Designing a helical binder for a Caulobacteraceae YdhG-like protein

The site on this YdhG-like domain-containing protein from Caulobacteraceae poses a mixed chemical problem. Aromatic side chains lie among arginines and loops with exposed backbone, so a binder must cover nonpolar surface while supplying partners for the polar groups it buries. All structures and binding effects here are computed estimates that await experimental confirmation.

The target sequence is: MAAEPKTRPTDASVDDFLDASPPARQADARAVRDLLSEIAGAPAVMWGPSIVGFGSYSTGGAKPMDWPLLGFSPRKTELVLYFASDFPEREALLERLGKHRSAVSCVYIKRLADIDLAVLRRLAEGSAAWTRAGHTTC

The 93-residue starting binder is: GLKDYALNYAENMLEGLSGAVMQLEIVLDESEDKEEIKEALRYIKKYVLKYYKKNKRKRKIIKKRLNETIAAVDDEKPSEIFLKLYKAIKAIQ

A model of the two together, with the target as the first chain:
Amino acid sequence: MAAEPKTRPTDASVDDFLDASPPARQADARAVRDLLSEIAGAPAVMWGPSIVGFGSYSTGGAKPMDWPLLGFSPRKTELVLYFASDFPEREALLERLGKHRSAVSCVYIKRLADIDLAVLRRLAEGSAAWTRAGHTTC
Amino acid sequence: GLKDYALNYAENMLEGLSGAVMQLEIVLDESEDKEEIKEALRYIKKYVLKYYKKNKRKRKIIKKRLNETIAAVDDEKPSEIFLKLYKAIKAIQ
């Protein structure tokens, strides 16, 4: 029997969470919240203790779970945004994003001033559209 | 915990599905416990090696790559560890 995932929607206040984040990142975190909420067409919801998520979908595969359509987490020294790993324009957009570090799904940005916000919007739009088209196994 | 996301990842990958990639990556990136990360990777290794027990070539490749990933846990960021794991699985698919 698989254990219950800890990343799930909660009633915790997103505003309280953002107010507790490092002051240097609070303005950027609020801007990302507003951008992702607009793209997802959904309000910010806390998923577990540290993920600000927008919308939801059921992951594909052998053991589906609920997951936010878009999400981010303000960390101690950077913002982490989560984008589907395999949508067609992803790598080209990352090359144009500006100063960042990336892994598979995670994209790390220290300050929004270091990146092109229009490109970040395109990344989030591409990720959300890819997932809505049924690519839920990323 | 982390072990549960690791199990889900391994099972989806072996079914030819790429599900749970983002989920494992995020949970692993949030972990502050290097021994928990190592344990999860050992679990993936055990599961994947069992799956490929009759494919000597793939089993040898993945065993080497996963051992390297586990050995790197003490010295590398969780995000780099996940990338190593991801690449190791892709190499045998």
């Amino acid at each position: 029997m698989a254990a219950e995932p800890k990343t799930r929607p909660t009633d915790a206040s997103v505003d309280d969470f953002l107010d507790a984040s490092p002051p240097a990142r609070q303005a950027d975190a609020r801007a990302v919240r507003d951008l992702l909420s607009e793209i997802a067409g959904a309000p910010a919801v806390m998923w577990g203790p540290s993920i600000v998520g927008f919308g939801s979908y059921s992951t594909g595969g052998a053991k589906p779970m609920d997951w936010p359509l878009l999400g981010f987490s303000p960390r101690k020294t950077e913002l982490v945004l989560y984008f589907a790993s395999d949508f067609p324009e992803r790598e080209a957009l990352l090359e144009r994003l500006g100063k960042h570090r990336s892994a598979v799904s995670c994209v790390y940005i220290k300050r929004l001033a270091d990146i092109d916000l229009a490109v970040l919007r395109r990344l989030a739009e591409g990720s959300a559209a890819w997932t809505r088209a049924g690519h839920t196994t990323c | 915990g982390l072990k549960d996301y690791a199990l889900n990842y391994a099972e989806n990958m072996l079914e030819g599905l790429s599900g749970a990639v983002m989920q494992l990556e995020i949970v692993l990136d949030e972990s502050e416990d290097k021994e928990e990360i190592k344990e999860a990777l050992r679990y993936i290794k055990k599961y994947v090696l069992k799956y490929y027990k009759k494919n000597k070539r793939k089993r040898k490749i993945i065993k080497k790559r996963l051992n390297e990933t586990i050995a790197a846990v003490d010295d590398e960021k969780p995000s780099e560890i996940f990338l190593k794991l991801y690449k190791a699985i892709k190499a045998i698919q």

The binder's second helix lies across the site, with support from its first and fifth. All replacements are made in the binder, and each design is built on and compared with the running best, initially the starting sequence.

If Asn8Asp+Asp29Trp is introduced, binding is predicted to weaken. Asn8, in the first helix, only grazes the target, but Asp29, in the second, forms a salt bridge with target Arg75 and a hydrogen bond with target Tyr108. The variant has no reliable pose. Exchanging that carboxylate for a bulky, neutral indole is the likelier cause.

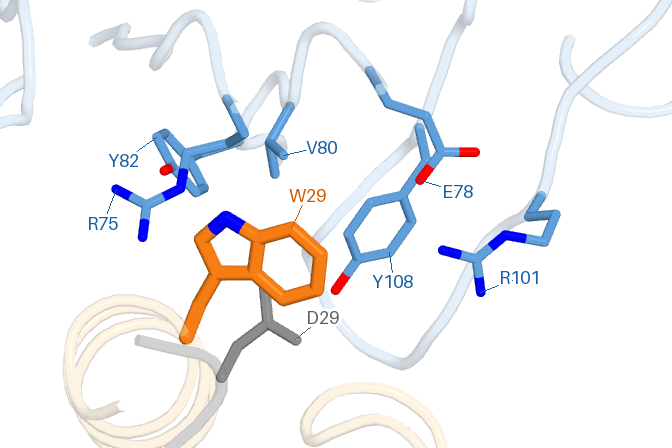
Asp29Trp near target Arg75 and Tyr108, with the old side chain gray, the new one orange and target residues blue. Each close-up shows one of several predicted models, with close polar atoms joined by dashes; only those that persist from model to model count as bonds in the text.

Against the running best, Tyr5Lys+Leu7Met+Asp29Glu is predicted to be equivalent. In the first helix, Lys5 trades the tyrosine's contact with target Met65 for one with target Glu4, while Met7 makes no lasting contact. Glu29 keeps the salt bridge to target Arg75, suggesting that this position tolerates a longer acid. The design is not kept.

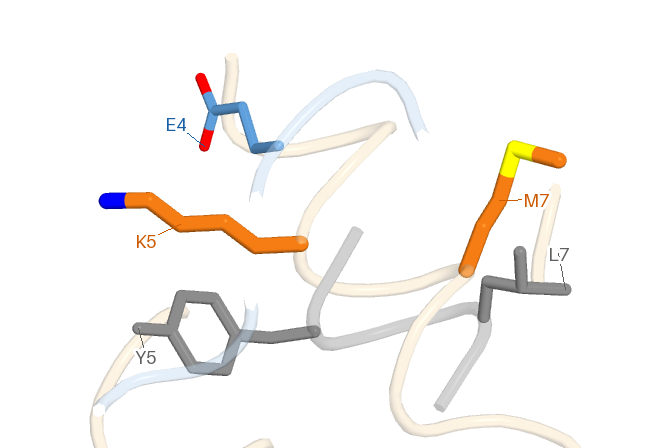
Tyr5Lys+Leu7Met with target Glu4, the old binder overlaid on the new pose.

For Asp4Glu+Leu17Ile+Glu25Gln, the predicted verdict is a loss. Asp4 has no stable contact, and Leu17, in a loop, rests on target Gly61. Glu25, in the second helix, hydrogen bonds to the backbone of target Val104 and Ser105 and to the serine hydroxyl. No dependable pose emerges, perhaps because a neutral amide accepts these bonds less well than a carboxylate.

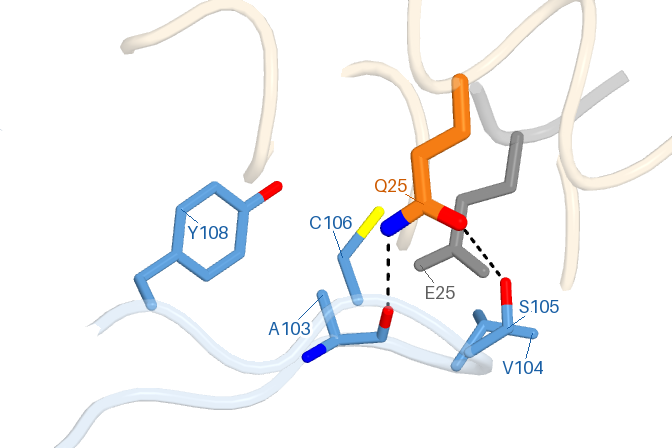
Glu25Gln beside target Val104, Ser105 and Cys106.

The Glu11Lys+Glu30Gln+Ser79Pro variant is predicted to be an equivalent binder. Lys11, in the first helix, touches target Ala62, and Gln30, in the second, retains the glutamate's hydrogen bond to target Ser50. Pro79, in the fifth, loses the serine's bond to target Arg101, but binder Lys77 also stops crowding that like charge. These effects may cancel, and the starting design stays.

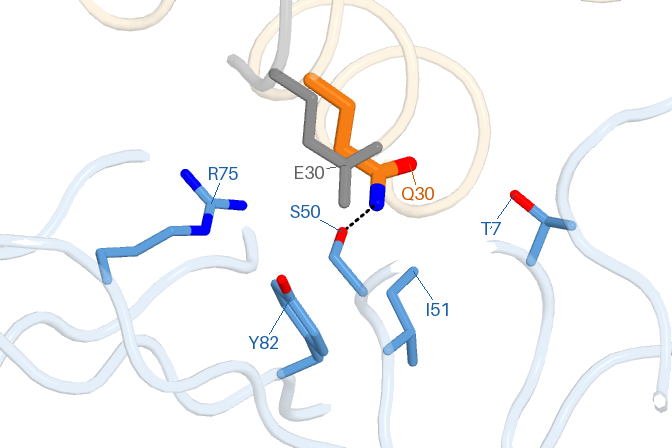
Glu30Gln with target Ser50, Ile51 and Arg75.

With Glu11Asp+Asp29Ser+Glu30Arg, binding is expected to weaken sharply. Glu11 is peripheral, but the other replacements remove the acids that engage target Arg75 and Ser50 and add a positive charge near that arginine. Repulsion in place of attraction could explain why no reliable pose is found.

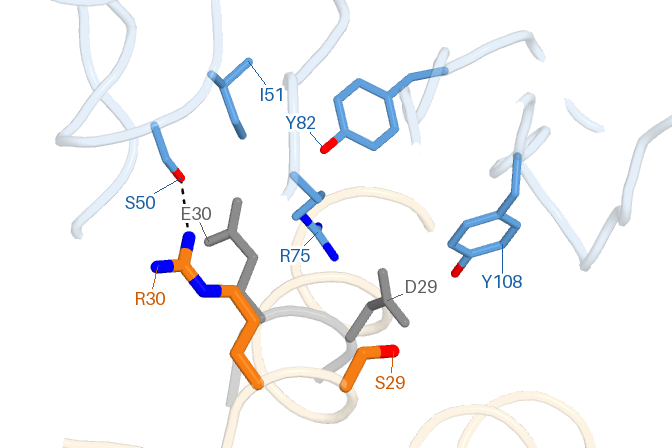
Asp29Ser+Glu30Arg near target Ser50, Arg75 and Tyr108.

Compared with the running best, Asn8Leu+Glu25Thr is predicted to be far worse. The pose is again uncertain. Asn8 has little contact to lose, which directs suspicion to position 25, where threonine lacks both the reach and the charge that glutamate brings to the target's Val104–Cys106 loop.

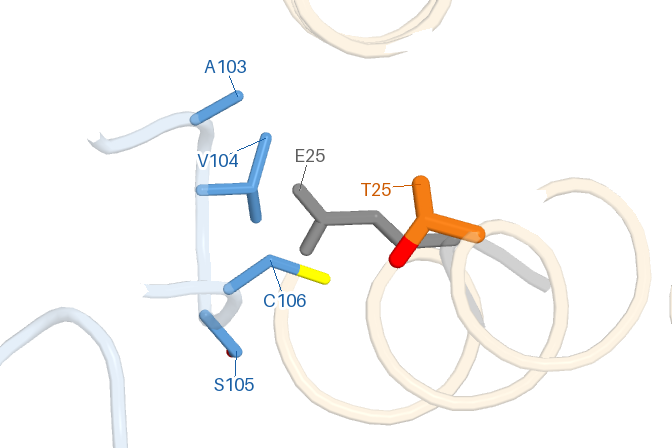
Glu25Thr beside target Val104, Ser105 and Cys106.

The computed verdict on Met22Leu+Glu25Leu is a large loss. Met22, in the second helix, lies against target Trp67, Tyr82, Phe83, Ser105 and Cys138. Leucine preserves its nonpolar character, but at position 25 the same side chain cannot make any of the glutamate's hydrogen bonds. With no trustworthy pose, the two effects cannot be separated.

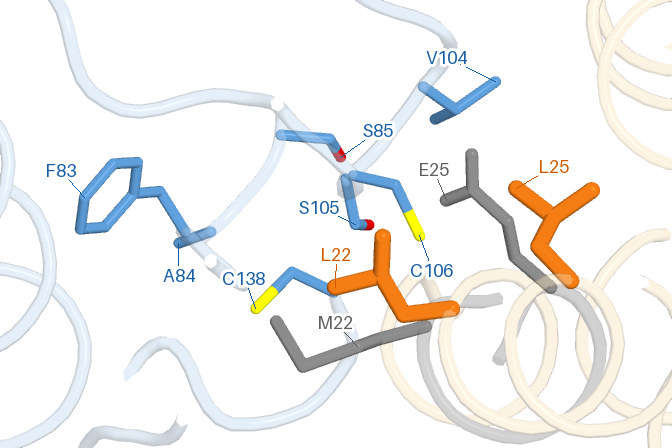
Met22Leu+Glu25Leu near target Phe83, Ser105 and Cys138, the variant overlaid on the earlier pose.

The Val27Leu+Phe82Leu variant is modelled as an impaired binder. In the second helix, Val27 only brushes target Thr7, and Leu27 finds no lasting partner. In the fifth, Phe82 covers target Val104, which the smaller leucine scarcely reaches. Binder Glu25 also loses its bond to the target Ser105 side chain, so the ring may help support that neighboring polar contact.

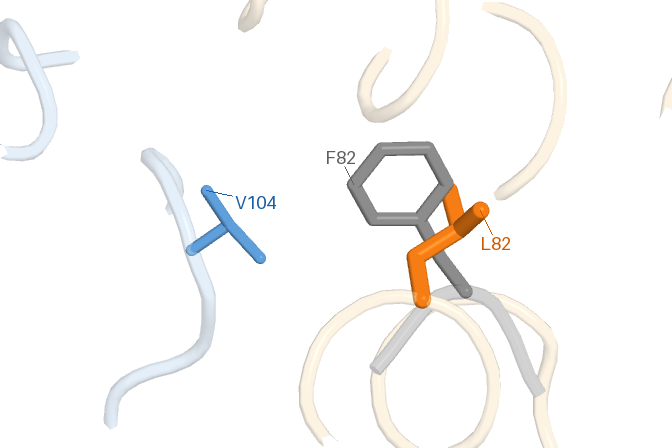
Phe82Leu with target Val104.

If Gly19Tyr+Glu25Asp+Lys77Glu is introduced, predicted binding weakens. Tyr19 adds bulk to a loop close to target Gly60 and Thr137, while Glu77, in another loop, removes a like charge near target Arg101. Asp25 keeps its charge but may be too short to reach the target backbone. No reliable pose is available to test these explanations.

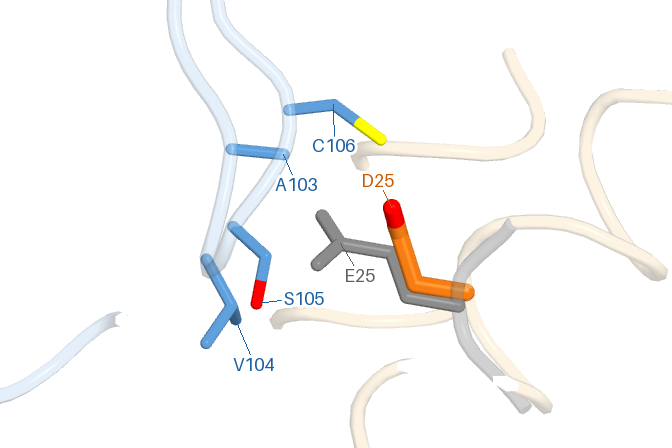
Glu25Asp near target Val104, Ser105 and Cys106, the variant overlaid on the earlier pose.

Relative to the running best, Met22Thr+Lys77Arg is predicted to be better. Thr22 gives up the methionine's aromatic contacts but hydrogen bonds to the backbone of target Cys138. Arg77 lies against target Arg101 despite their like charges, as flat guanidinium groups sometimes can, and binder Asp29 gains a backbone hydrogen bond with target Arg75. Either replacement could be responsible, and both are carried forward.

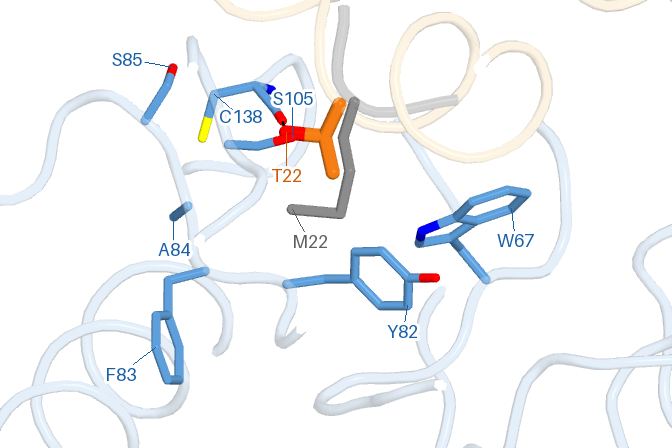
Met22Thr among target Trp67, Tyr82, Phe83, Ser105 and Cys138.

For Asp4Leu+Ala20Ile+Val21Ala, the predicted verdict is a gain. Leu4 rests on target Pro5, where the aspartate made almost no contact. Ile20, in the loop before the second helix, takes over the contact with target Val104 that position 21 surrenders on shrinking. Added nonpolar packing is a plausible reason, and this becomes the running best.

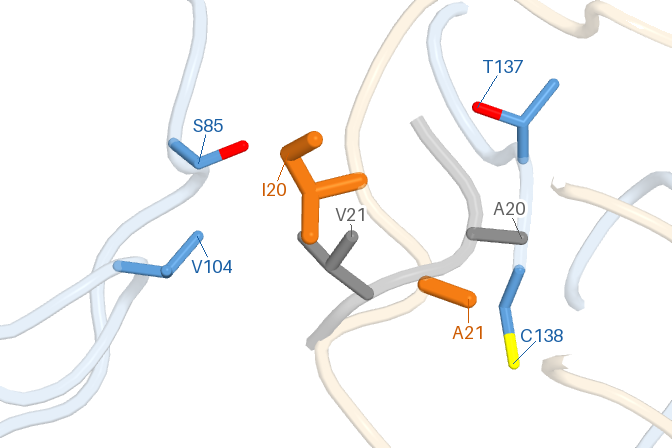
Ala20Ile+Val21Ala with target Val104 and Thr137, the old binder overlaid on the new pose.

The Leu17Arg+Ile26Ala variant is predicted to be an impaired binder. Arg17 reaches target Gly60, where the leucine only skimmed the surface nearby. Ala26, in the second helix, still touches target Trp67 and Tyr82, though with less side chain. The first helix gains some contacts but loses the salt bridge from binder Glu11 to target Lys63, so no single cause stands out.

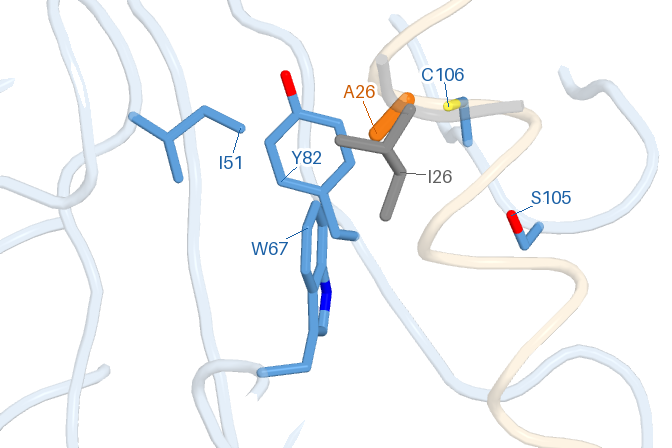
Ile26Ala with target Trp67 and Tyr82.

If Leu17Arg+Thr22Arg+Ile26Ala is introduced, binding is predicted to improve. Arg17 touches target Gly61, and Ala26 still meets target Trp67 and Tyr82. Whereas Thr22 rests on target Ser105, Arg22 extends along target Tyr57, Phe83, Ala84 and Cys138 and hydrogen bonds to target Tyr57 and Thr131. Only Thr22Arg distinguishes this design from the previous one, so it earns the credit in this background. Its long stem and polar tip appear to suit a pocket lined with both rings and hydroxyls. All three replacements are kept.

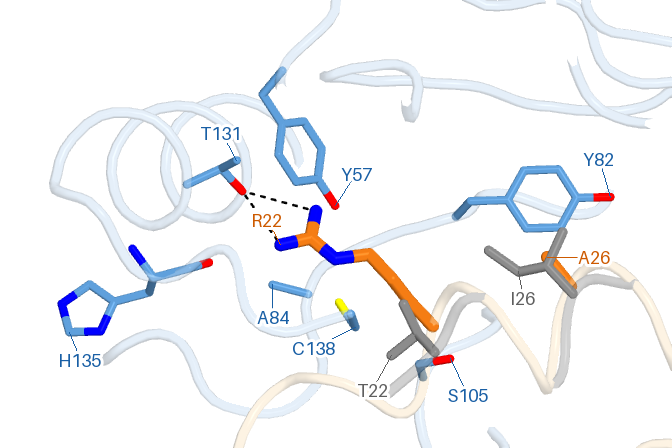
Thr22Arg+Ile26Ala with target Tyr57, Tyr82, Ala84, Thr131 and Cys138.

Set against the running best, Glu36Gln+Phe82Arg is computed to be far worse. Glu36, in the third helix, merely grazes target Lys6. Arg82 puts a charge where a nonpolar ring covers target Val104, the more probable reason that the variant has no dependable pose.

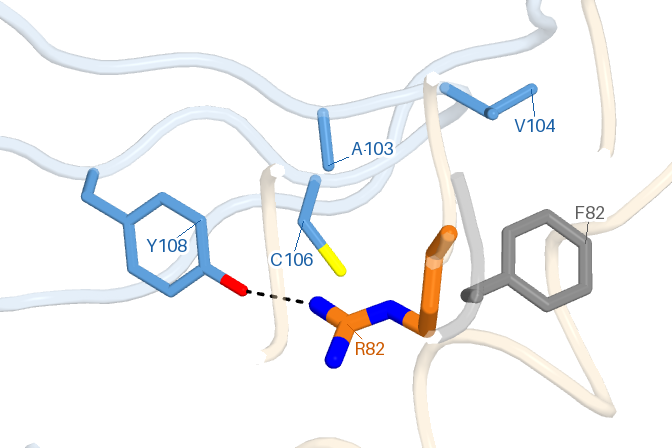
Phe82Arg near target Ala103, Val104 and Tyr108.

The predicted verdict on Leu4Asp+Ile20Ala+Arg22Lys is a loss. Asp4 exchanges packing on target Pro5 for a salt bridge with target Lys63, and Ala20 loses the isoleucine's contacts with target Thr137. Lys22 bonds to the backbone of target Leu69 instead of to target Tyr57 and Thr131. Positive charge alone evidently does not reproduce the arginine's contacts, although the other replacements may share the blame.

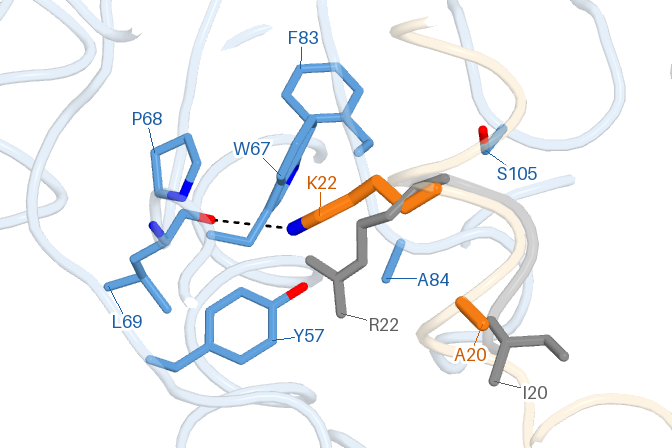
Arg22Lys+Ile20Ala with target Tyr57, Trp67, Leu69 and Phe83.

The Ile20Val+Arg22Tyr+Glu30His variant is predicted to be a severely impaired binder. Val20 preserves the backbone bond to target Thr137. His30 still bonds to target Ser50 but lacks a negative charge to complement target Arg75. Tyr22 touches only target Ser105, abandoning the arginine's pocket, perhaps because a rigid ring cannot follow the same path.

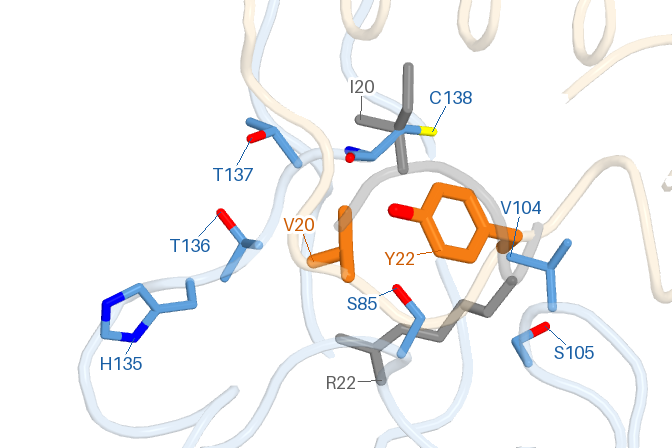
Arg22Tyr+Ile20Val near target Ser105, Thr137 and Cys138.

With Val27Leu+Tyr86His, binding is expected to improve. Leu27 keeps the valine's current contact with target Trp67 and adds target Thr7, while His86, in the fifth helix, rests on target Val104 as the tyrosine did. Binder Ser18 and Gly19 gain backbone bonds to target Thr137. Val27Leu earlier accompanied a predicted loss, so its value may depend on its surroundings, or that loss may belong to Phe82Leu. Both replacements are carried forward.

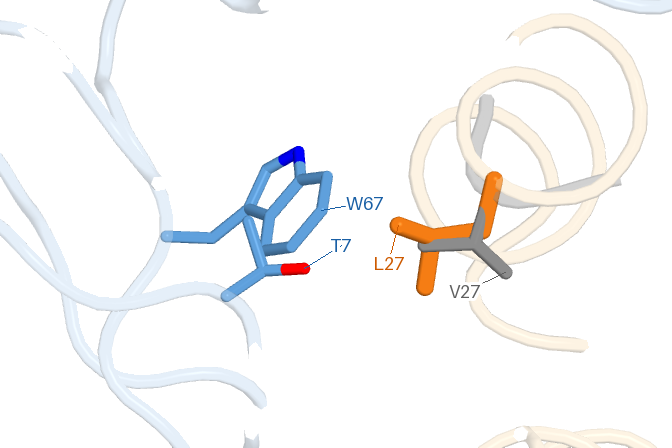
Val27Leu with target Thr7 and Trp67.

Beside the running best, Gln23Arg+Arg77Gln+Leu83Val is predicted to be far worse. Arg23, in the second helix, keeps the contact with target Trp67 and adds a hydrogen bond to target Thr59. Gln77 leaves target Arg101, Val83 in the fifth helix shifts from target Val104 to Ala103, and binder Ser18 loses its backbone bond to target Thr137. These modest changes do not fully explain so large a drop.

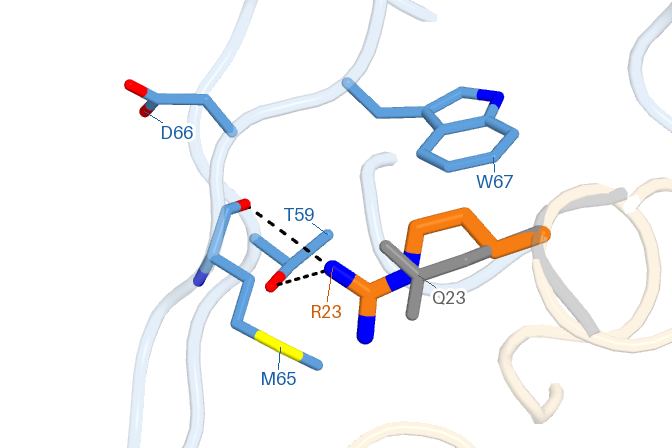
Gln23Arg with target Thr59, Met65 and Trp67.

The overall best is therefore the design that adds Val27Leu+Tyr86His to the previously retained Asp4Leu+Leu17Arg+Ala20Ile+Val21Ala+Thr22Arg+Ile26Ala+Lys77Arg, where Thr22 had itself replaced methionine. It is predicted to bind far better than the start, with a confidently modelled interface.

Its sequence is: GLKLYALNYAENMLEGRSGIARQLEALLDESEDKEEIKEALRYIKKYVLKYYKKNKRKRKIIKKRLNETIAAVDDERPSEIFLKLHKAIKAIQ

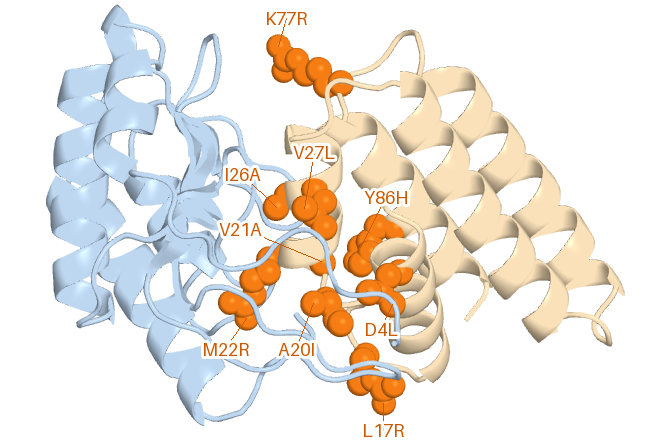
The final complex, with the target pale blue, the binder pale orange and side chains that differ from the start as orange spheres.

The predictions favor a second helix that supplies precisely placed polar groups. Arginine at binder position 22, the best-supported replacement, packs against the target's aromatic residues and bonds to its Tyr57 and Thr131. Glutamate at 25 engages the target's Val104–Cys106 loop, an acid at 29 pairs with target Arg75, and glutamate or glutamine at 30 bonds to target Ser50.

Around these, the predictions favor nonpolar cover: binder Phe82 and Leu83 on target Val104, Leu27 on target Trp67, and Leu4 on target Pro5, with the loop ending in Ile20 making backbone bonds to target Thr137. They argue against replacing Glu25, removing the charge at 29, putting lysine or tyrosine at 22, or making position 82 smaller or charged. Because each of these was tried alongside other replacements, the cautions remain inferences.